Biochemist: The target is a bacterial putative pre-16S rRNA nuclease: MSLRMRILAVDYGSKRIGLALSDETHTIASPIGYISARPLDKVMDELKKISATHKVGLIIIGLPLNMDGTEGPAAVEVREFAALVEKTISIPVKLIDERLTTVAAEKLLIEGRLRREKRKLKRDAIAASILLQGYLDTAQPD

The starting minibinder is: QYEEYIEELRKKYPVVEVVEMPNFYAVIFRGKKGNLMPMLIPKRNMSLRELRDAVDEQFEFLEELEQ

Structure prediction before any mutation:
């Protein structure tokens, strides 16, 4: 028996926020849905509810840097969102540099393969699970 | 060995489709309420017992979440 806290991955977007959760052994990532990105107070309420219900101990959020390492508007928006999450929810937040993962390529490939028969799948949540799986596979021991 | 484990999953669980990706298998289950429930199964080196335990626990968790 072990008590382990799950990791919540957040794929932030201007219209929708994709969500994924790990299993308790930090091995398997699974999409759990998406929520509207606005208004932000409702987003924080929902993230707090999910985190408490599923015993989340870490939130990871993808940081979309430009390829040269500079921040564009999307990265700035993510940093502001992450700061609000840290302020509102008492759970550590870690930003994941998306340049250092295969997330974008994997997202494109799986979306292409799931296009017709799997339209009912929540694409933004799948993107969050890809981010999470990459983190689980490469996370440093602490 | 992954191929054998994936076939084991097809026999044990309501698997609808398996999509092989470079670093994981995306396995899509159908829940009892009809919803599609994806799970990303890593290709990293780990024991089959550990993998089975993680998958079984996560499947049970996802069934509990199914709306």
């Amino acid at each position: 028996m072990s008590l382990r806290m799950r990791i919540l991955a957040v794929d932030y977007g201007s219209k929708r926020i994709g969500l994924a959760l790990s299993d308790e052994t930090h091995t398997i990532a699974s999409p759990i849905g998406y929520i509207s990105a606005r208004p932000l107070d409702k987003v924080m309420d929902e993230l707090k509810k999910i985190s408490a219900t599923h015993k989340v101990g870490l939130i990871i959020i993808g940081l979309p840097l430009n390829m040269d390492g500079t921040e564009g508007p999307a990265a700035v928006e993510v940093r502001e969102f992450a700061a609000l999450v840290e302020k509102t929810i008492s759970i550590p937040v870690k930003l994941i540099d998306e340049r250092l993962t295969t997330v974008a390529a994997e997202k494109l490939l799986i979306e292409g393969r799931l296009r017709r028969e799997k339209r009912k799948l929540k694409r933004d949540a799948i993107a969050a699970s890809i981010l999470l799986q990459g983190y689980l596979d490469t996370a440093q021991p602490d | 060995q992954y191929e054998e484990y994936i076939e084991e999953l097809r026999k044990k669980y309501p698997v609808v489709e398996v999509v092989e990706m470079p670093n994981f298998y995306a396995v899509i289950f159908r829940g009892k309420k009809g919803n599609l429930m994806p799970m990303l199964i890593p290709k990293r080196n780990m024991s089959l017992r550990e993998l089975r335990d993680a998958v079984d626990e996560q499947f049970e968790f996802l069934e509990e979440l199914e709306q």

All structures and binding effects we discuss are predicted by computer, not measured.

What does N23R do to the binder?

Structural biologist: The mutant is superior by the score and becomes the parent. Either side chain at this loop position only grazes the target's T102, E106 and D137. Arginine may suit that acidic neighbourhood, but direct contacts don't explain the gain.

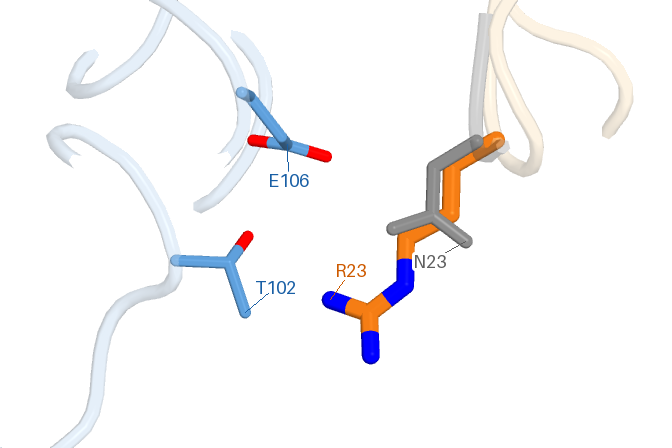
N23R beside the target's T102 and E106, with the old side chain gray, the new one orange and target residues blue. Only one of the repeated predictions is pictured each time, with dashes for its possible hydrogen bonds; the text counts only contacts that most of the models share.

Biochemist: And A54R, in the second helix?

Structural biologist: By the score it is far inferior, so the parent stays. Alanine rests against the target's T27; arginine also reaches T25 and forms a salt bridge with D23. However, the binder's Q58 loses its hydrogen bond to the target's R6, so the larger residue may unsettle this helix in this parent.

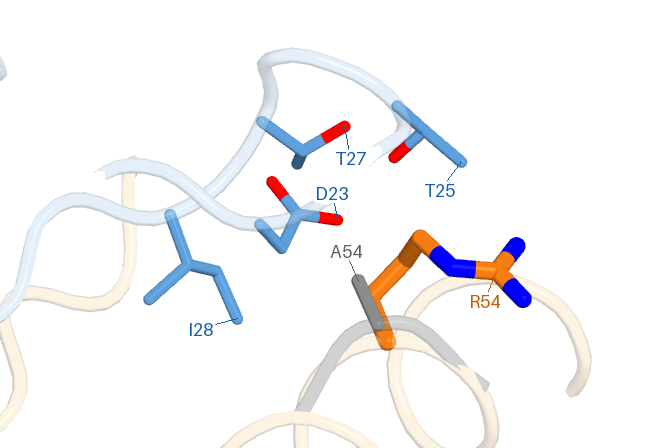
A54R with the target's D23, T25, T27 and I28.

Biochemist: What if L36E accompanies A54R?

Structural biologist: That pair is also far inferior and is dropped. In the third strand, glutamate gives up leucine's contact with the target's L121, while R54 lies against the target's T25, T27 and I28. Since A54R alone does so poorly, this says little about L36E.

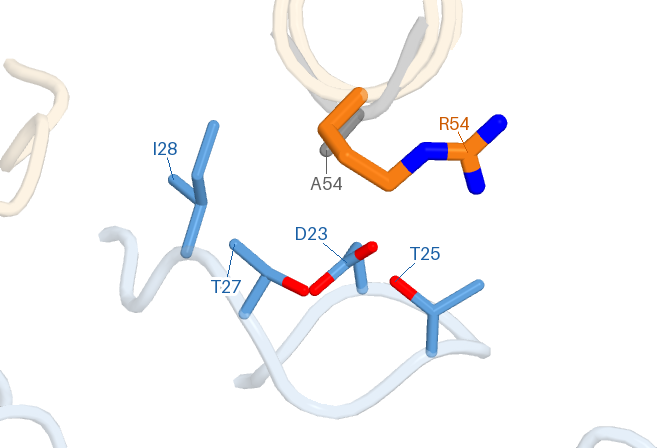
A54R near the target's D23, T25, T27 and I28.

Biochemist: How about L36V with F61M?

Structural biologist: The score rates this mutant inferior, and we keep the parent. Valine touches the target's R119 instead of L121. In the second helix, methionine keeps phenylalanine's partners, the target's R6, L21 and H54, though a flexible chain may fill that site less well than a ring. Either mutation could be responsible.

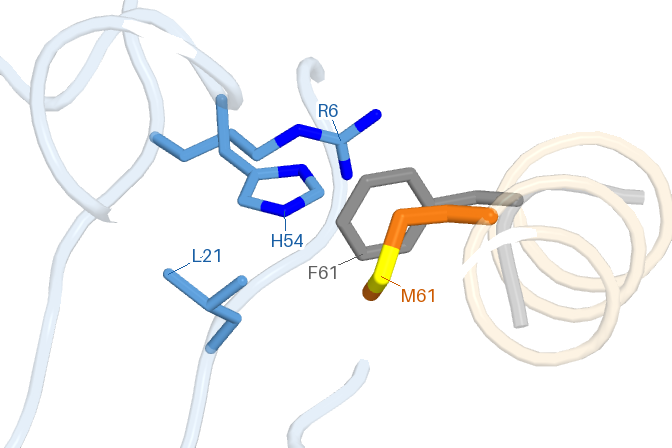
F61M against the target's R6, L21 and H54.

Biochemist: What happens with R44E?

Structural biologist: It is inferior by the score and isn't kept. This loop arginine forms a salt bridge with the target's D137 and a hydrogen bond to the backbone of H26. Glutamate loses both, which suggests that the site prefers a positive hydrogen-bond donor.

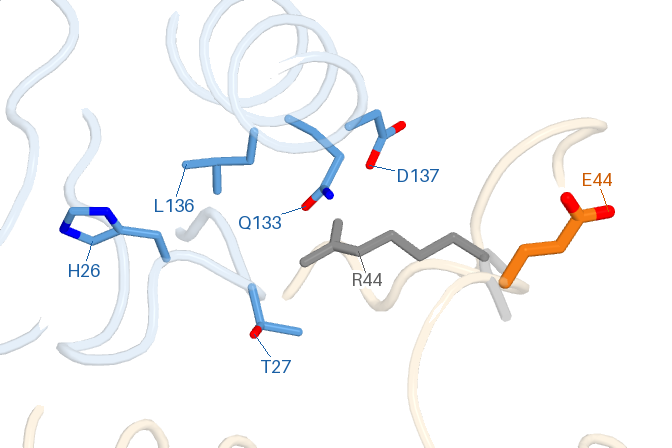
R44E with the target's H26, T27, Q133, L136 and D137.

Biochemist: And L36E together with E57R?

Structural biologist: This mutant is superior by the score, and both mutations carry forward. E36 lets go of the target's L121 and finds no lasting partner. In the second helix, E57 sits near the target's acidic D23 and E24, whereas arginine leans on L3. Relief of that repulsion is a plausible reason, though neither mutation is isolated.

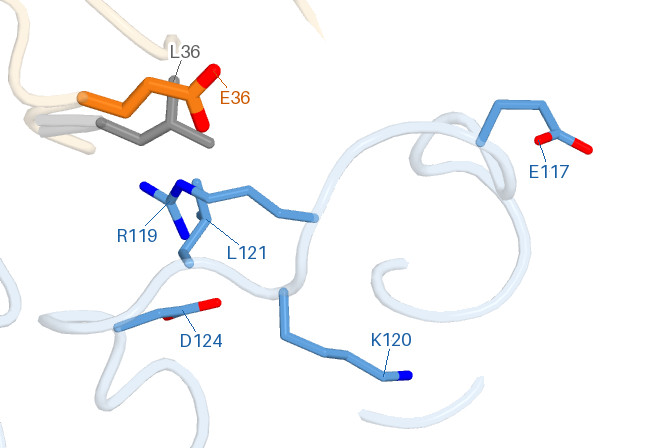
L36E near the target's E117, R119, K120 and L121.

Biochemist: What comes of E17K with Q58N?

Structural biologist: The score is about level, so the parent stands. In the first strand, lysine trades the target's L114 and R115 for G112 and approaches the similarly charged R113. In the second helix, the shorter asparagine keeps a hydrogen bond to the target's S30 but loses those to R6 and the L21 backbone, with no evident net cost.

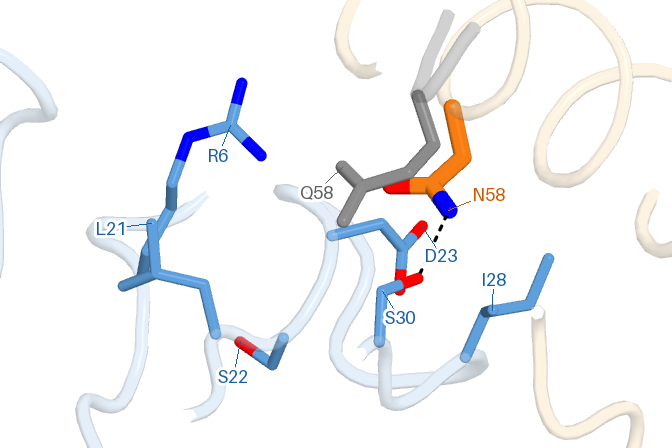
Q58N among the target's R6, L21, D23, I28 and S30.

Biochemist: What about R57N with Q58A?

Structural biologist: Far inferior by the score, so both are discarded. N57 leaves the target's L3 and only brushes D23. A58 has no amide, so the hydrogen bonds to the target's R6, S30 and L21 go, along with the packing against D23 and I28. That probably matters, but losing the arginine may too.

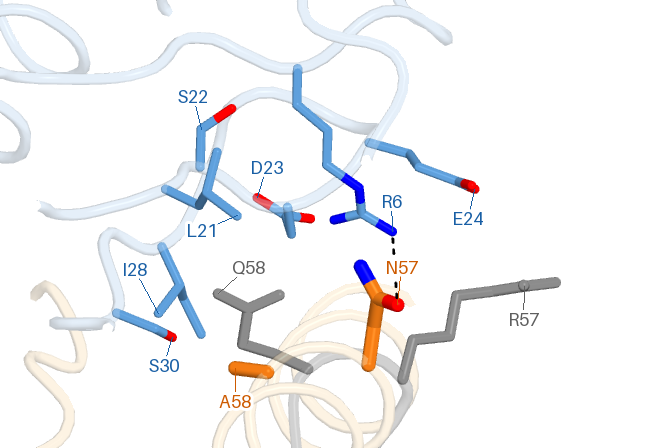
R57N and Q58A near the target's R6, L21, D23, I28 and S30.

Biochemist: How does E36D with A54L fare?

Structural biologist: It comes out far inferior, leaving the parent in place. D36 merely skims the target's K120 and L121. Leucine adds the target's T25 to alanine's T27 contact, but the binder's M46 loses T27 and its R44 loses the bond to the target's H26. Bulk at 54 may disturb these neighbours here, though the mutations aren't separated.

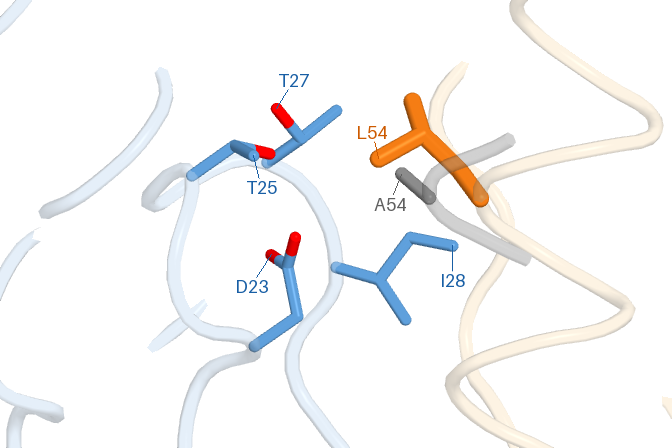
A54L beside the target's D23, T25, T27 and I28.

Biochemist: And A26F, in the second strand?

Structural biologist: The score finds it superior, making it the new parent. Alanine hardly reaches the target's I110, whereas phenylalanine nestles against I110, L121 and I126. The ring seems to fill a vacant hydrophobic space, and burying such surface generally favors association. The binder's E17 also gains a salt bridge with the target's R119.

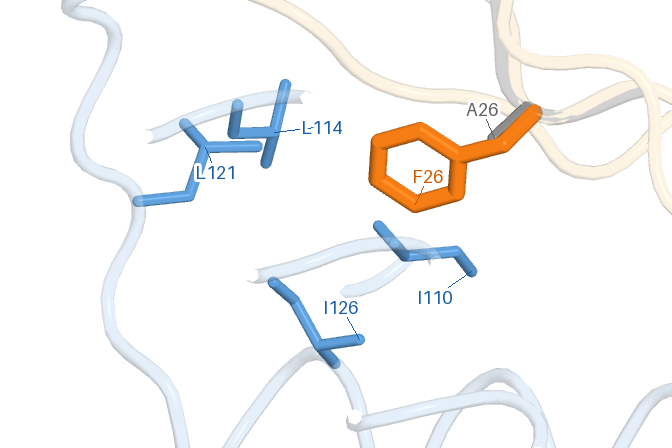
A26F with the target's I110, L114, L121 and I126.

Biochemist: What do E36V and R57M do together?

Structural biologist: They make a mutant far inferior by the score, and neither is kept. In this parent, E36 has a salt bridge with the target's R119, which valine exchanges for contact with L121. Methionine shifts from the target's L3 to D23, without a positive charge to complement it. Losing either charge could account for the drop.

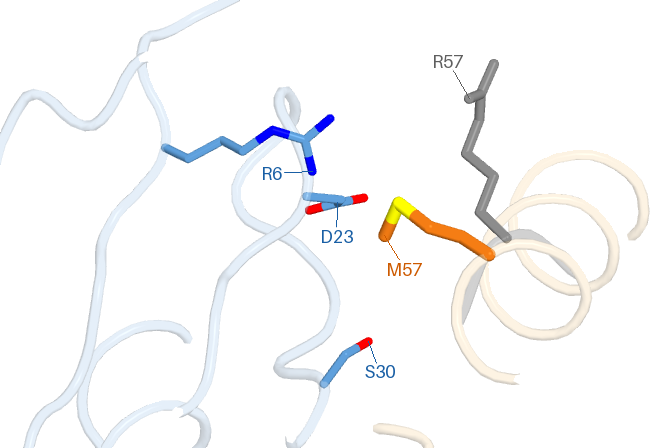
R57M near the target's R6, D23 and S30, with the old binder laid onto the new pose.

Biochemist: And E36D with D53S?

Structural biologist: The score hardly moves, and the parent remains. Aspartate preserves the salt bridge with the target's R119 and also touches L121, so either acid appears to serve in this setting. In the second helix, serine gives up D53's contact with the target's M1.

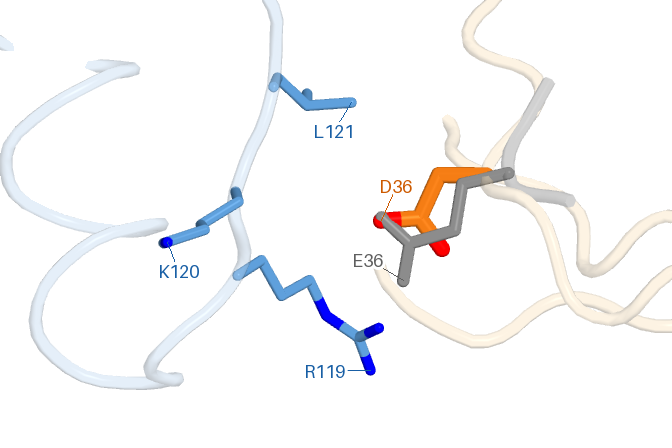
E36D with the target's R119, K120 and L121.

Biochemist: What does A54R do in the current parent?

Structural biologist: Here it is roughly equal by the score, and isn't adopted. Arginine extends alanine's T27 contact to the target's T25 and hydrogen-bonds to T27. The earlier penalty is gone, perhaps because position 57 has changed, but the parents differ elsewhere too. Tolerance at 54 appears to depend on the rest of the binder.

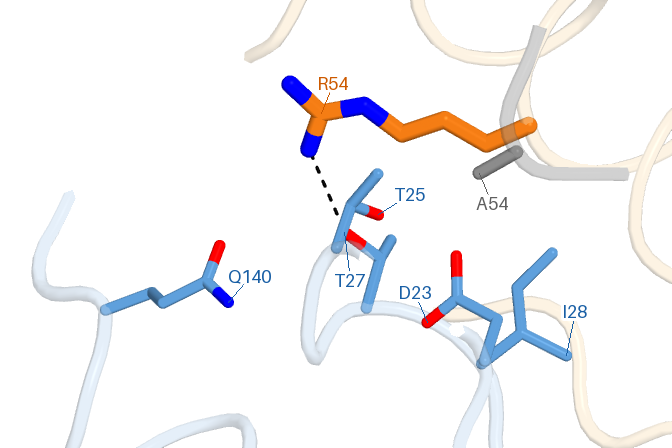
A54R with the target's D23, T25, T27, I28 and Q140.

Biochemist: How about R30K, in the second strand?

Structural biologist: It is neither superior nor inferior, so we stay with the parent. Arginine lies near the target's R119, another positive charge, while lysine has no persistent partner. That apparent repulsion seems to cost little.

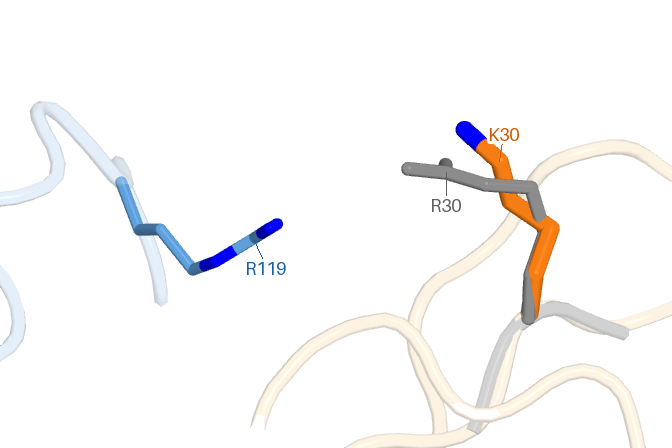
R30K near the target's R119.

Biochemist: And L9I with P38A?

Structural biologist: By the score this mutant is superior, and it becomes the parent. Neither residue at position 9, in the first helix, engages the target. In the third strand, alanine keeps proline's contacts with the target's P31 and L121 and adds a backbone hydrogen bond to S30. Unlike proline, alanine has a backbone NH to donate. The binder's E36 also gains bonds to the target's backbone at K120 and L121. This points toward P38A, though L9I could contribute through the fold.

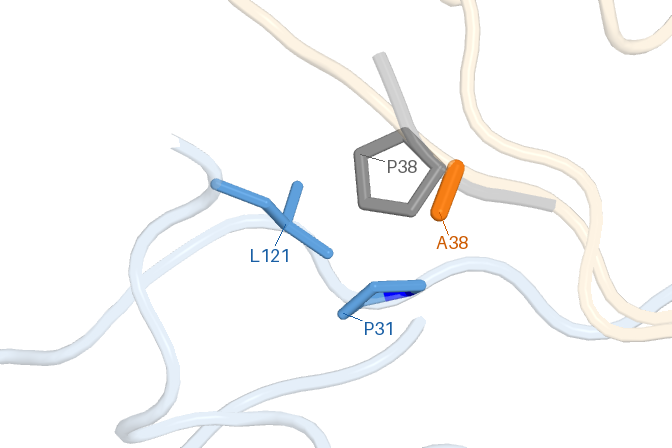
P38A against the target's P31 and L121.

Biochemist: What about R49K?

Structural biologist: The score is essentially unchanged, as is our parent. Both side chains at this position in the second helix stay clear of the target, and the charge is conserved.

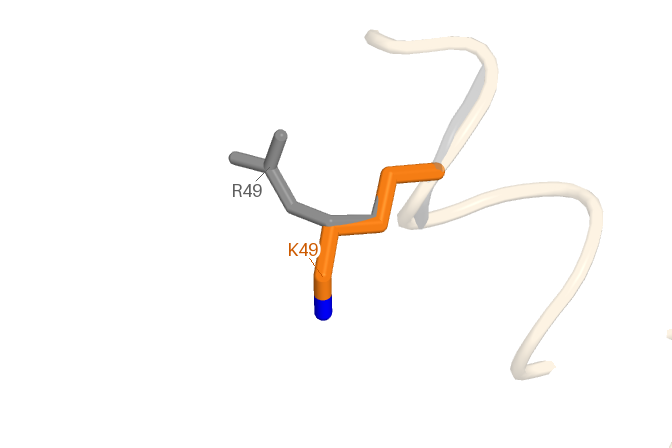
R49K, with no target residue close enough to be drawn.

Biochemist: What if A54R is paired with Q58N?

Structural biologist: The mutant about ties with the parent and isn't carried forward. R54 again gains the target's T25 and a hydrogen bond to T27. N58 retains the target's I28 and the bond to S30, but loses R6, L21 and D23. The gains and losses may cancel, or simply matter little.

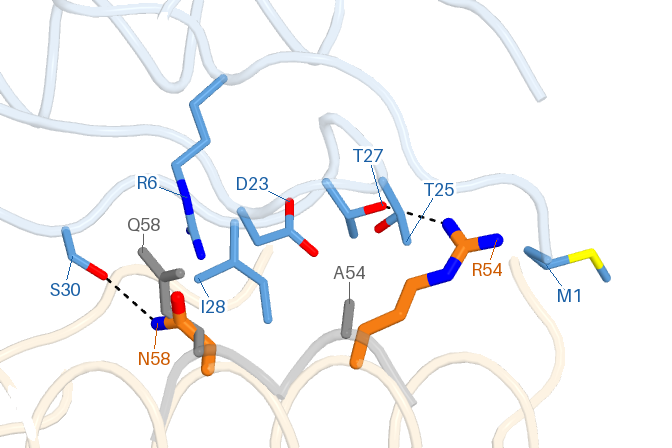
A54R and Q58N with the target's R6, D23, T25, T27, I28 and S30.

Biochemist: And R23H?

Structural biologist: It is comparable by the score, so the arginine stays. R23 by now forms a salt bridge with the target's E106, while histidine only brushes D137. That bridge appears dispensable, which cautions against explaining the N23R gain by charge alone.

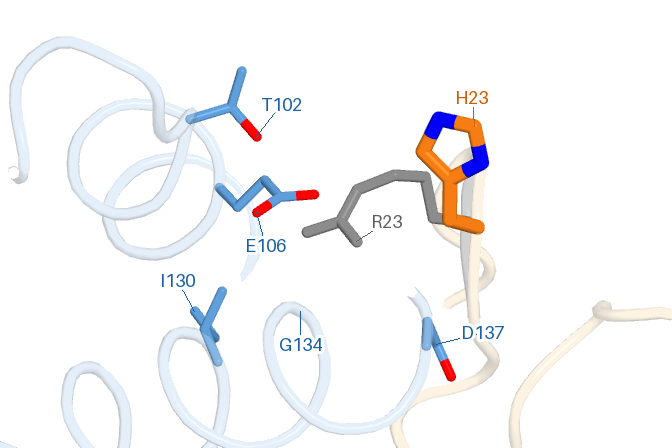
R23H near the target's T102, E106, I130, G134 and D137.

Biochemist: Which design is best overall?

Structural biologist: The one carrying L9I, N23R, A26F, L36E, P38A and E57R. It is far superior to the start by the score, with a confidently predicted interface. Its sequence is: QYEEYIEEIRKKYPVVEVVEMPRFYFVIFRGKKGNEMAMLIPKRNMSLRELRDAVDRQFEFLEELEQ

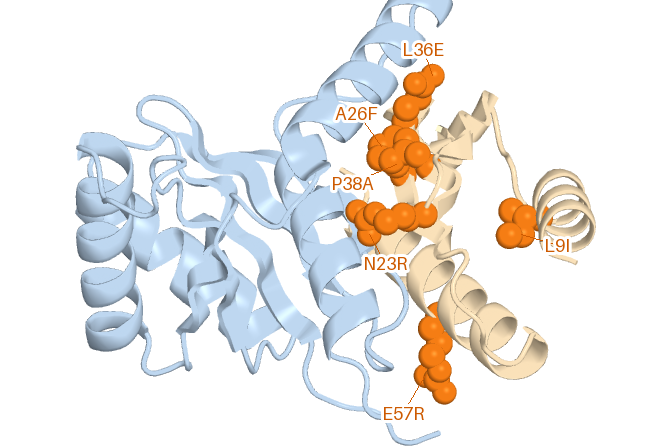
The final complex, with the target pale blue, the binder pale orange and side chains that differ from the start as orange spheres.

Biochemist: So what does this target want from a binder?

Structural biologist: The predictions favor a strand whose backbone bonds to the target, with the binder's L40 pairing with A29 and its A38 with S30. Hydrophobic side chains surround this strand. The binder's M21, F24 and F26 cover the target's I110, and the ring at 26 also reaches L121. The binder's L40 meets the target's I130, M39 and V55 meet I28, and F61 meets L21 and H54, although most of these binder positions go unvaried.

Among polar residues, the predictions favor a positive side chain at binder position 44 for the target's D137, an acid at 36 for R119, an amide at 58 for S30, and arginine at 57 near the acidic D23 and E24. The evidence for 36, 57 and 58 comes only from paired mutations.

They argue against an acid at 44, and more tentatively against an acid at 57, proline at 38, alanine at 58, or uncharged replacements at 36 and 57 together. Position 54 is safest left small, since larger residues add contacts without ever improving the prediction.